The starting design is a 70-residue minibinder modelled against cinnamoyl-CoA reductase from Pentapetalae. It lays a strand alongside a target strand, then follows with a loop and two helices that rest on the neighbouring surface. All structures and binding outcomes here are computed predictions, and none comes from an assay.

Target sequence, possibly a single domain: MWYCLGKTIAETEAIEFGRRNELNIVTICPSIVIGPMLQSTLNASSLFLLRYFKETDGSDIVEGRDCPIVDVRDVAEVLLLVYEKPEADGRYICSSYMIQTQVLVEKLKAMYPNYNYPINFTEVKEEPKLISSKKLQDLGWKYRPLEETIADAVKNYQDSGLLAG

Starting binder: SIKALAVRFPNPADSDDLLNLLNIVAEILKERRERKKKEKSKEEEDEEDEEEEQFLKNLMMMMMMMMSHH

Backbone model:
Amino acid sequence: MWYCLGKTIAETEAIEFGRRNELNIVTICPSIVIGPMLQSTLNASSLFLLRYFKETDGSDIVEGRDCPIVDVRDVAEVLLLVYEKPEADGRYICSSYMIQTQVLVEKLKAMYPNYNYPINFTEVKEEPKLISSKKLQDLGWKYRPLEETIADAVKNYQDSGLLAG
Amino acid sequence: SIKALAVRFPNPADSDDLLNLLNIVAEILKERRERKKKEKSKEEEDEEDEEEEQFLKNLMMMMMMMMSHH
Repeated sequence: MWYCLGKTIAETEAIEFGRRNELNIVTICPSIVIGPMLQSTLNASSLFLLRYFKETDGSDIVEGRDCPIVDVRDVAEVLLLVYEKPEADGRYICSSYMIQTQVLVEKLKAMYPNYNYPINFTEVKEEPKLISSKKLQDLGWKYRPLEETIADAVKNYQDSGLLAG
Repeated sequence: SIKALAVRFPNPADSDDLLNLLNIVAEILKERRERKKKEKSKEEEDEEDEEEEQFLKNLMMMMMMMMSHH
């Protein structure tokens, strides 16, 4: 039998809930979630990608950092996979790609050359991100190619009027 | 034993992130049911649909069980 806990709670609160109720908590920790929306309202995570398409006058400075990302549809598959696998246990990092900001922007420019992209980047010093989804992949998780995720997200944003065609 | 599923989005995130995720889960389950209708008996289909529907209801309860302190 499975119980589902709210997405916005801290992991420690979920563990305490499980302890109080004698539940074994399986925690899914997605990285930055991108991909198409199935709802009419803009969700906060979609702003991550949308912000790079905004018109600028060239004065904006964008922080260059390593960005772990995952497709929302691949996250949905993780929820189903963990639900179906009785051996699923503990904490799962749900991330597909690690991509540096400038590299991501160059990929967007190559795919969609007619938007106005950031041109000024600073390097942000941060500890290396050691993020691995190997535990999930060992359960059989597969994730989409990054270009597919970007293409489907952009099409969704254009169809929804969030991004000009 | 009894398991519970928790999802922790990175900041920033909001209730629309969870809603979008749940809508996509529901769409995947819908697609799975359509494929199964071509391959299975009516009785098997009904039992699997009940399990999947209960799972989806439990996921939707995540929005209602958002910690009472928020």

The binder's strand pairs with target N24, V26 and I28. Its first helix lies against the target loop around L38 and the target helix from V72 to E84, while its second helix reaches target Y83 and F17. Each step makes substitutions in the incumbent, the best binder so far.

## Step 1: positions 23 and 28

Do N to S at position 23 and I to V at position 28 compromise predicted binding?

Result: Yes, they compromise it, and the incumbent stays. Binder S23 adds a hydrogen bond to target Q39, but binder D16 and N20 lose theirs to that residue. The shorter V28 keeps target L80 and loses A76 and E77. Either change could be responsible.

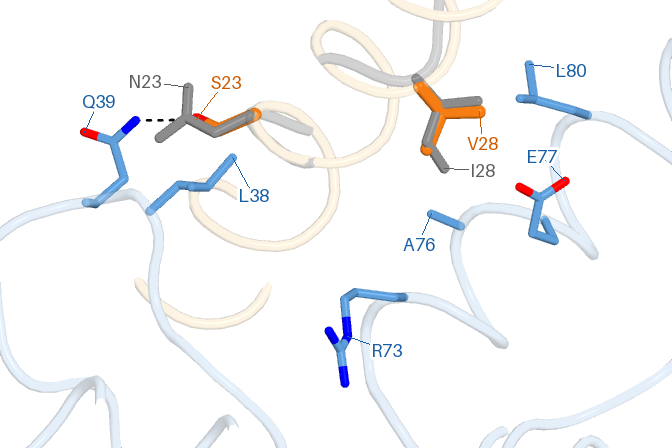
I to V at position 28 and N to S at position 23 near target L38, Q39 and L80, with old side chains gray, new ones orange and target residues blue. These views use one predicted model apiece and draw its polar contacts as dashes; the text counts only contacts that most of the models share.

## Step 2: positions 4 and 9

With A to I at position 4 and F to V at position 9, is the binder expected to hold on as well?

Result: No, it is predicted to hold on far less well. In the binder's strand, the bulkier I4 loses target Y3. In the loop, V9 gives up the ring's contact with target V33 and meets M1 and Y3 instead. The pose shifts, suggesting the original fit cannot accommodate this pair.

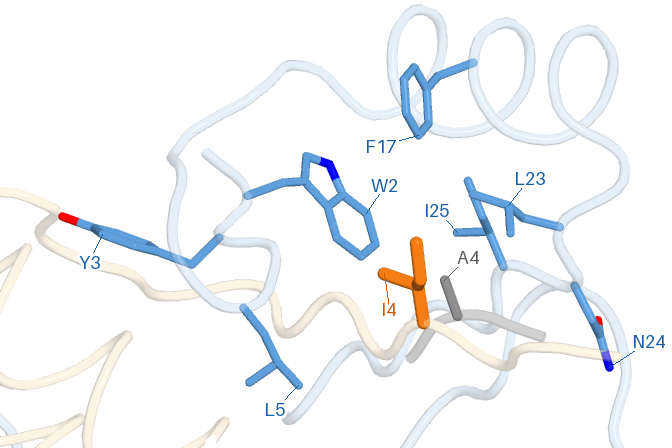
A to I at position 4, with target Y3, L23 and N24.

## Step 3: positions 17 and 28

If only predicted improvements make the cut, do D to T at position 17 and I to H at position 28 qualify?

Result: They don't; predicted binding falls sharply. Binder D17 hydrogen-bonds to target N43 and S45, whereas T17 bonds only to S45. Binder H28 touches target L80 but loses A76 and E77. Both a polar network and hydrophobic packing appear to suffer.

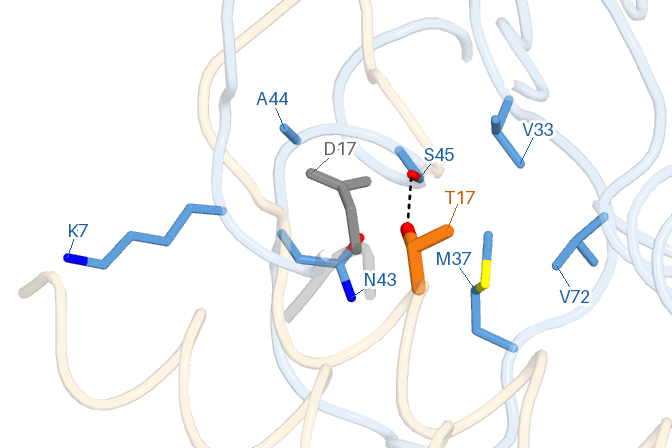
D to T at position 17, with target V33, N43 and S45.

## Step 4: positions 14 and 21

Do D to W at position 14 and L to K at position 21 favour or disfavour modelled binding?

Result: They strongly disfavour it. In the incumbent, D14 bonds to the backbone of target A44, and L21 nestles among target V72, V75, A76 and L79. The variant cannot be placed reliably. Burying a charge in that hydrophobic patch is a likely cause, though the tryptophan may contribute.

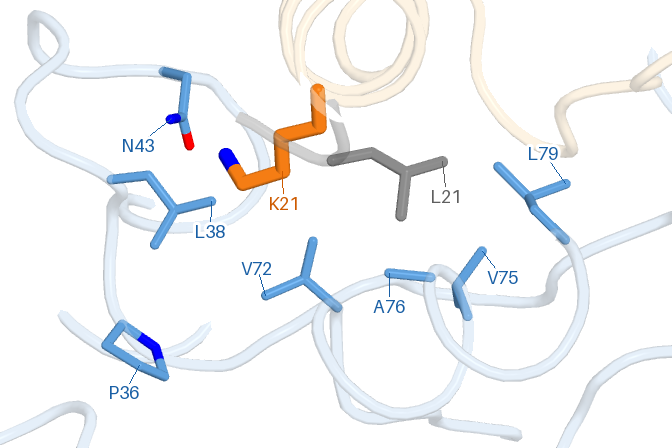
L to K at position 21, with target V72, V75, A76 and L79.

## Step 5: positions 2 and 27

Which way does predicted binding move with I to L at position 2 and E to D at position 27?

Result: Neither way appreciably, so the incumbent stays. Binder L2 still touches target M1 and L23 and pairs with N24, while binder D27 still meets target L38. Both substitutions preserve side-chain character.

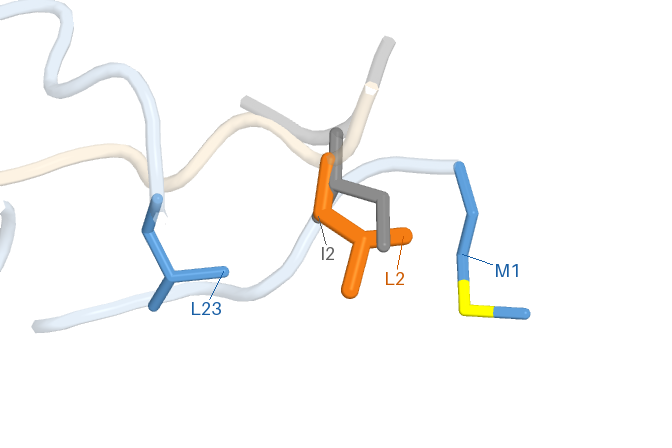
I to L at position 2, with target M1 and L23.

## Step 6: positions 11 and 38

What do N to P at position 11 and K to G at position 38 do to predicted affinity?

Result: They raise it, and both enter the new incumbent. Neither loop position previously has a steady target contact. Binder P11 now rests against target Y3, whose backbone also gains a hydrogen bond from binder R8. Proline may steady the loop, but binder G38, although still out of steady contact, could help indirectly.

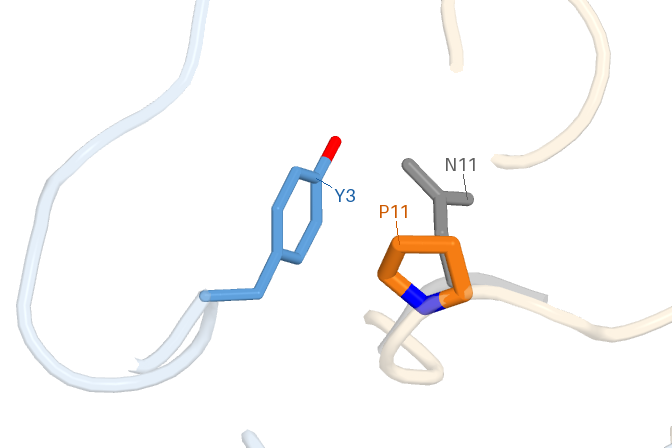
N to P at position 11, with target Y3.

## Step 7: positions 28 and 29

Do I to N at position 28 and L to V at position 29 compromise computed binding?

Result: Yes, severely. Binder N28 hydrogen-bonds to target E77 but gives up the packing against A76, E77 and L80. Binder V29 retains target L80. An added polar bond seems a poor exchange for hydrophobic coverage here.

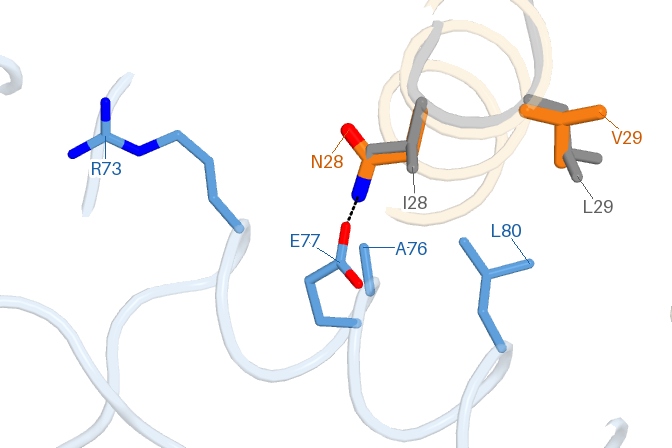
I to N at position 28 and L to V at position 29, with target A76, E77 and L80.

## Step 8: positions 5 and 25

With L to F at position 5 and V to M at position 25, is the modelled grip as good as before?

Result: No, it is predicted to be far weaker. Binder F5 keeps target V26, L79 and Y83 and adds V82, while binder M25 trades target L80 for L79. Both larger side chains now meet target L79, so crowding is plausible. Binder R8 also loses its bonds to target Y3 and G6.

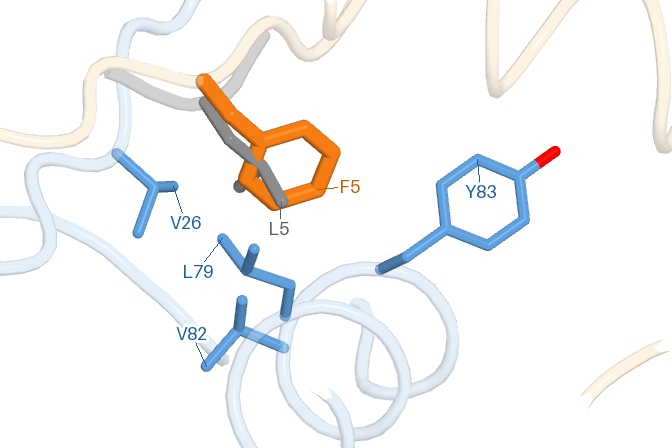
L to F at position 5, with target V26, L79, V82 and Y83.

## Step 9: positions 3 and 17

Do K to Y at position 3 and D to Q at position 17 qualify as a predicted improvement?

Result: They don't; predicted binding goes down. Binder K3 bonds to the backbone of target V82 and K85, whereas the tyrosine lies against target I9, A14, F17 and L23 in a shifted pose. Binder Q17 keeps a hydrogen bond to target S45 but, like threonine earlier, loses the one to N43.

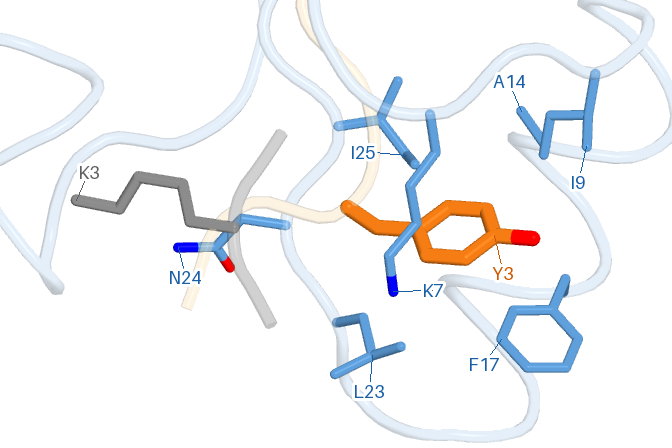
K to Y at position 3, with target I9, A14, F17 and L23.

## Step 10: positions 23 and 32

Is computed binding favoured or disfavoured by N to I at position 23 and R to K at position 32?

Result: It is disfavoured. Binder R32 forms salt bridges with target E77 and E84, while K32 only grazes E77 and L80. Charge alone may not replace arginine's reach and broad bonding group. Binder I23 keeps target L38 and adds Q39, and its share in the outcome is unknown.

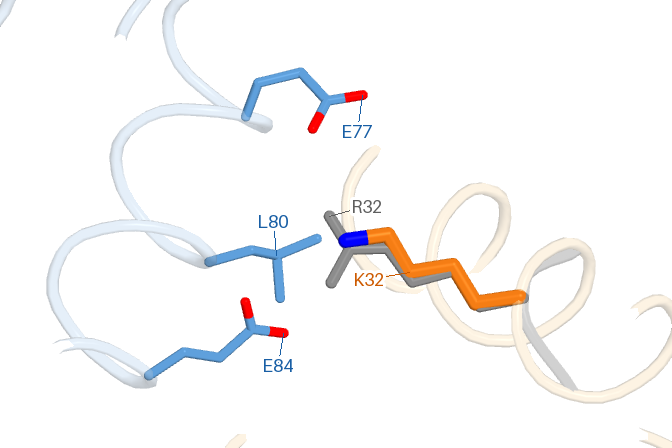
R to K at position 32, with target E77, L80 and E84.

## Step 11: positions 6 and 69

In which direction do A to L at position 6 and H to N at position 69 send predicted binding?

Result: Downward. Binder L6 preserves the strand pairing and adds contact with target E11 and T27. Binder N69 keeps target A10 but loses the hydrogen bond to E13. Binder M61 and M62 also lose target F17 and A14 respectively, suggesting a less well seated second helix.

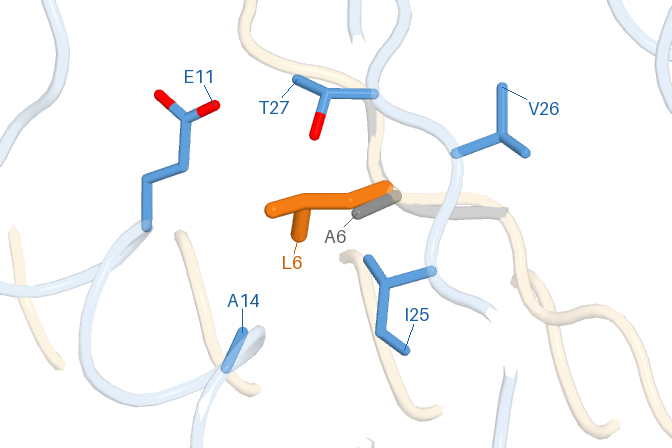
A to L at position 6, with target E11, V26 and T27.

## Step 12: positions 28 and 62

How is expected affinity affected by I to L at position 28 and M to L at position 62?

Result: It rises, and both substitutions are carried forward. Binder L28 retains target A76, E77 and L80, unlike the earlier replacements there. Binder position 62 moves from target A14 and F17 to I25, and binder R8 gains packing against target E11. A better hydrophobic fit is plausible, but neither leucine can be credited alone.

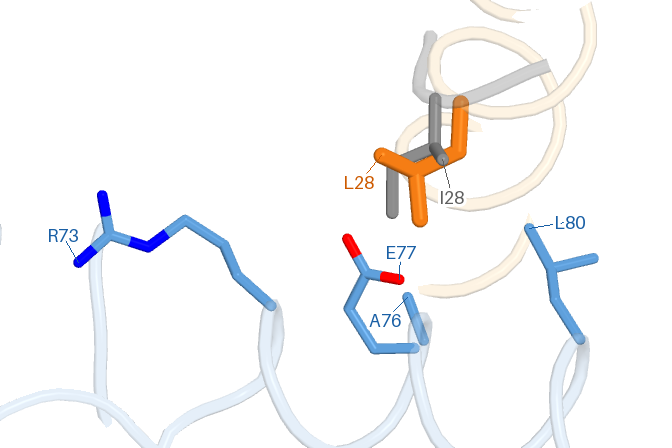
I to L at position 28, with target A76, E77 and L80.

## Step 13: positions 21 and 55

Is predicted binding compromised by L to K at position 21 and F to M at position 55?

Result: Yes, drastically. Lysine again replaces the leucine in the patch around target V75, and again no reliable bound arrangement emerges. The repeat points to the charge, although removing the binder's F55 ring from target L80 and Y83 may also matter.

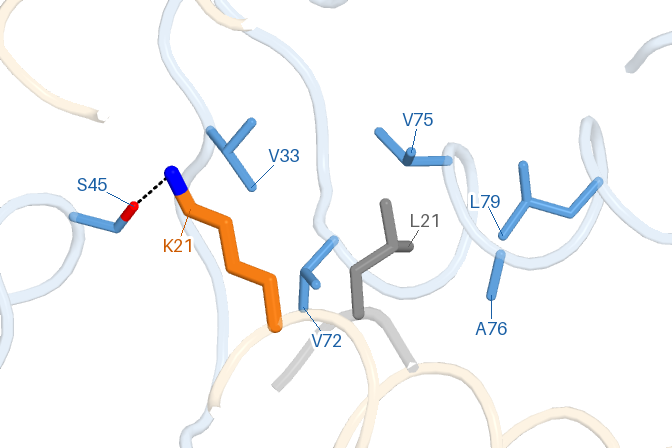
L to K at position 21, with target V72, V75, A76 and L79.

## Step 14: positions 19 and 24

With L to Q at position 19 and I to Y at position 24, is the binder predicted to hold on as well?

Result: Yes, about as well, and the incumbent stays. Binder Q19 only brushes target Q39, which the leucine rests against. Binder Y24 loses target A76 but keeps L38, V72 and R73 and bonds to the P36 backbone. Gains and losses may cancel.

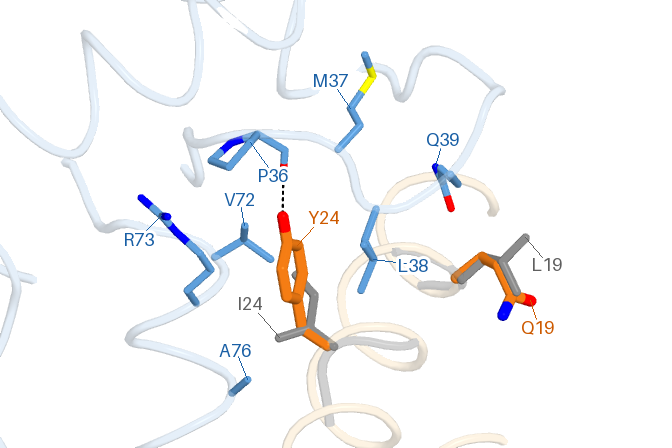
I to Y at position 24 and L to Q at position 19, with target P36, L38, Q39 and V72.

## Step 15: positions 12 and 66

If a variant must improve predicted binding to be kept, do P to R at position 12 and M to A at position 66 qualify?

Result: They don't; predicted binding drops steeply. Binder P12 lightly touches target A44 and S45, whereas R12 comes close to target R51 and may be repelled. Binder A66 loses the methionine's contact with target A10 and E11.

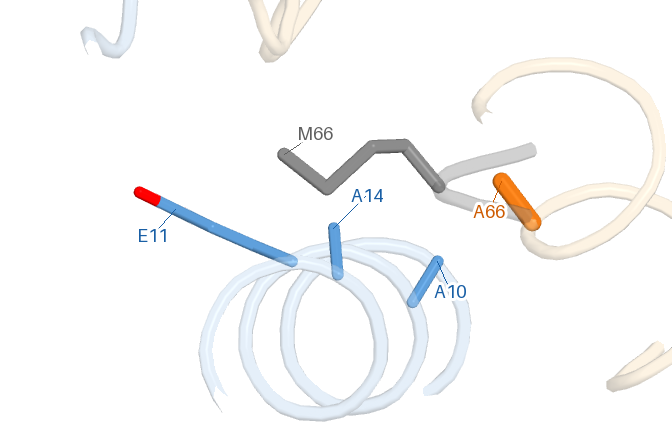
M to A at position 66, with target A10, E11 and A14.

## Step 16: positions 5 and 24

Do L to A at position 5 and I to Y at position 24 favour or disfavour predicted binding?

Result: Neither, it seems, so the incumbent stays. Binder A5 scarcely reaches target V26 and L79, the leucine's partners, while binder Y24 again bonds to the backbone of target P36. Either position 5 tolerates a small side chain or the tyrosine compensates.

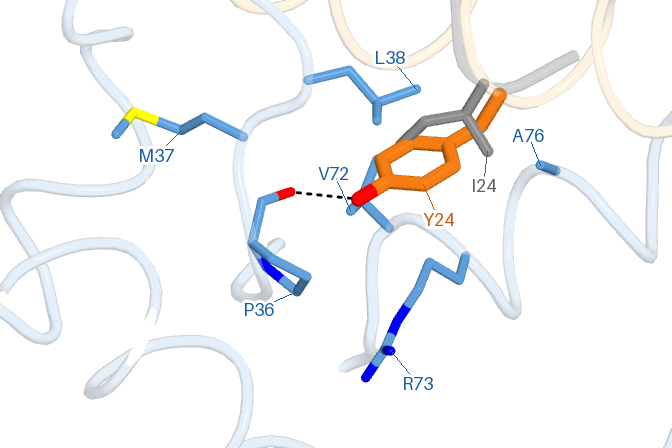
I to Y at position 24, with target P36, L38, V72 and R73.

## What the predictions favour

The best design comes from step 12. It carries N to P at position 11, I to L at position 28, K to G at position 38 and M to L at position 62. It is predicted to bind far better than the start, with a confidently modelled interface.

Final binder: SIKALAVRFPPPADSDDLLNLLNIVAELLKERRERKKGEKSKEEEDEEDEEEEQFLKNLMMLMMMMMSHH

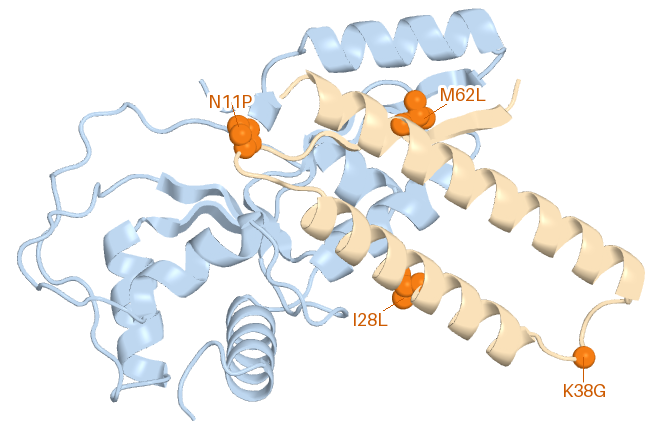
The final complex, with the target pale blue, the binder pale orange and side chains that differ from the start as orange spheres.

The predictions favour a first helix that covers the target's hydrophobic face from V72 to L80, with leucine at binder position 21 and leucine or isoleucine at 28. Polar contacts flank this patch: binder D17 bonds to target N43 and S45, and binder R32 pairs with target E84.

They also favour a binder strand paired with target N24 to I28, keeping lysine at position 3 and alanine at 4 and 6, followed by a loop with F9, P11 and P12. On the binder's second helix, hydrophobic F55, L62 and M66 and hydrogen-bonding H69 extend the interface. Binder positions 2, 19, 24 and 27 appear more forgiving.

Because substitutions come in pairs, these preferences are inferences. On that basis, avoid a charge at binder position 21, a shorter or polar side chain at 28, extra bulk at both 5 and 25, and a positive charge near target R51.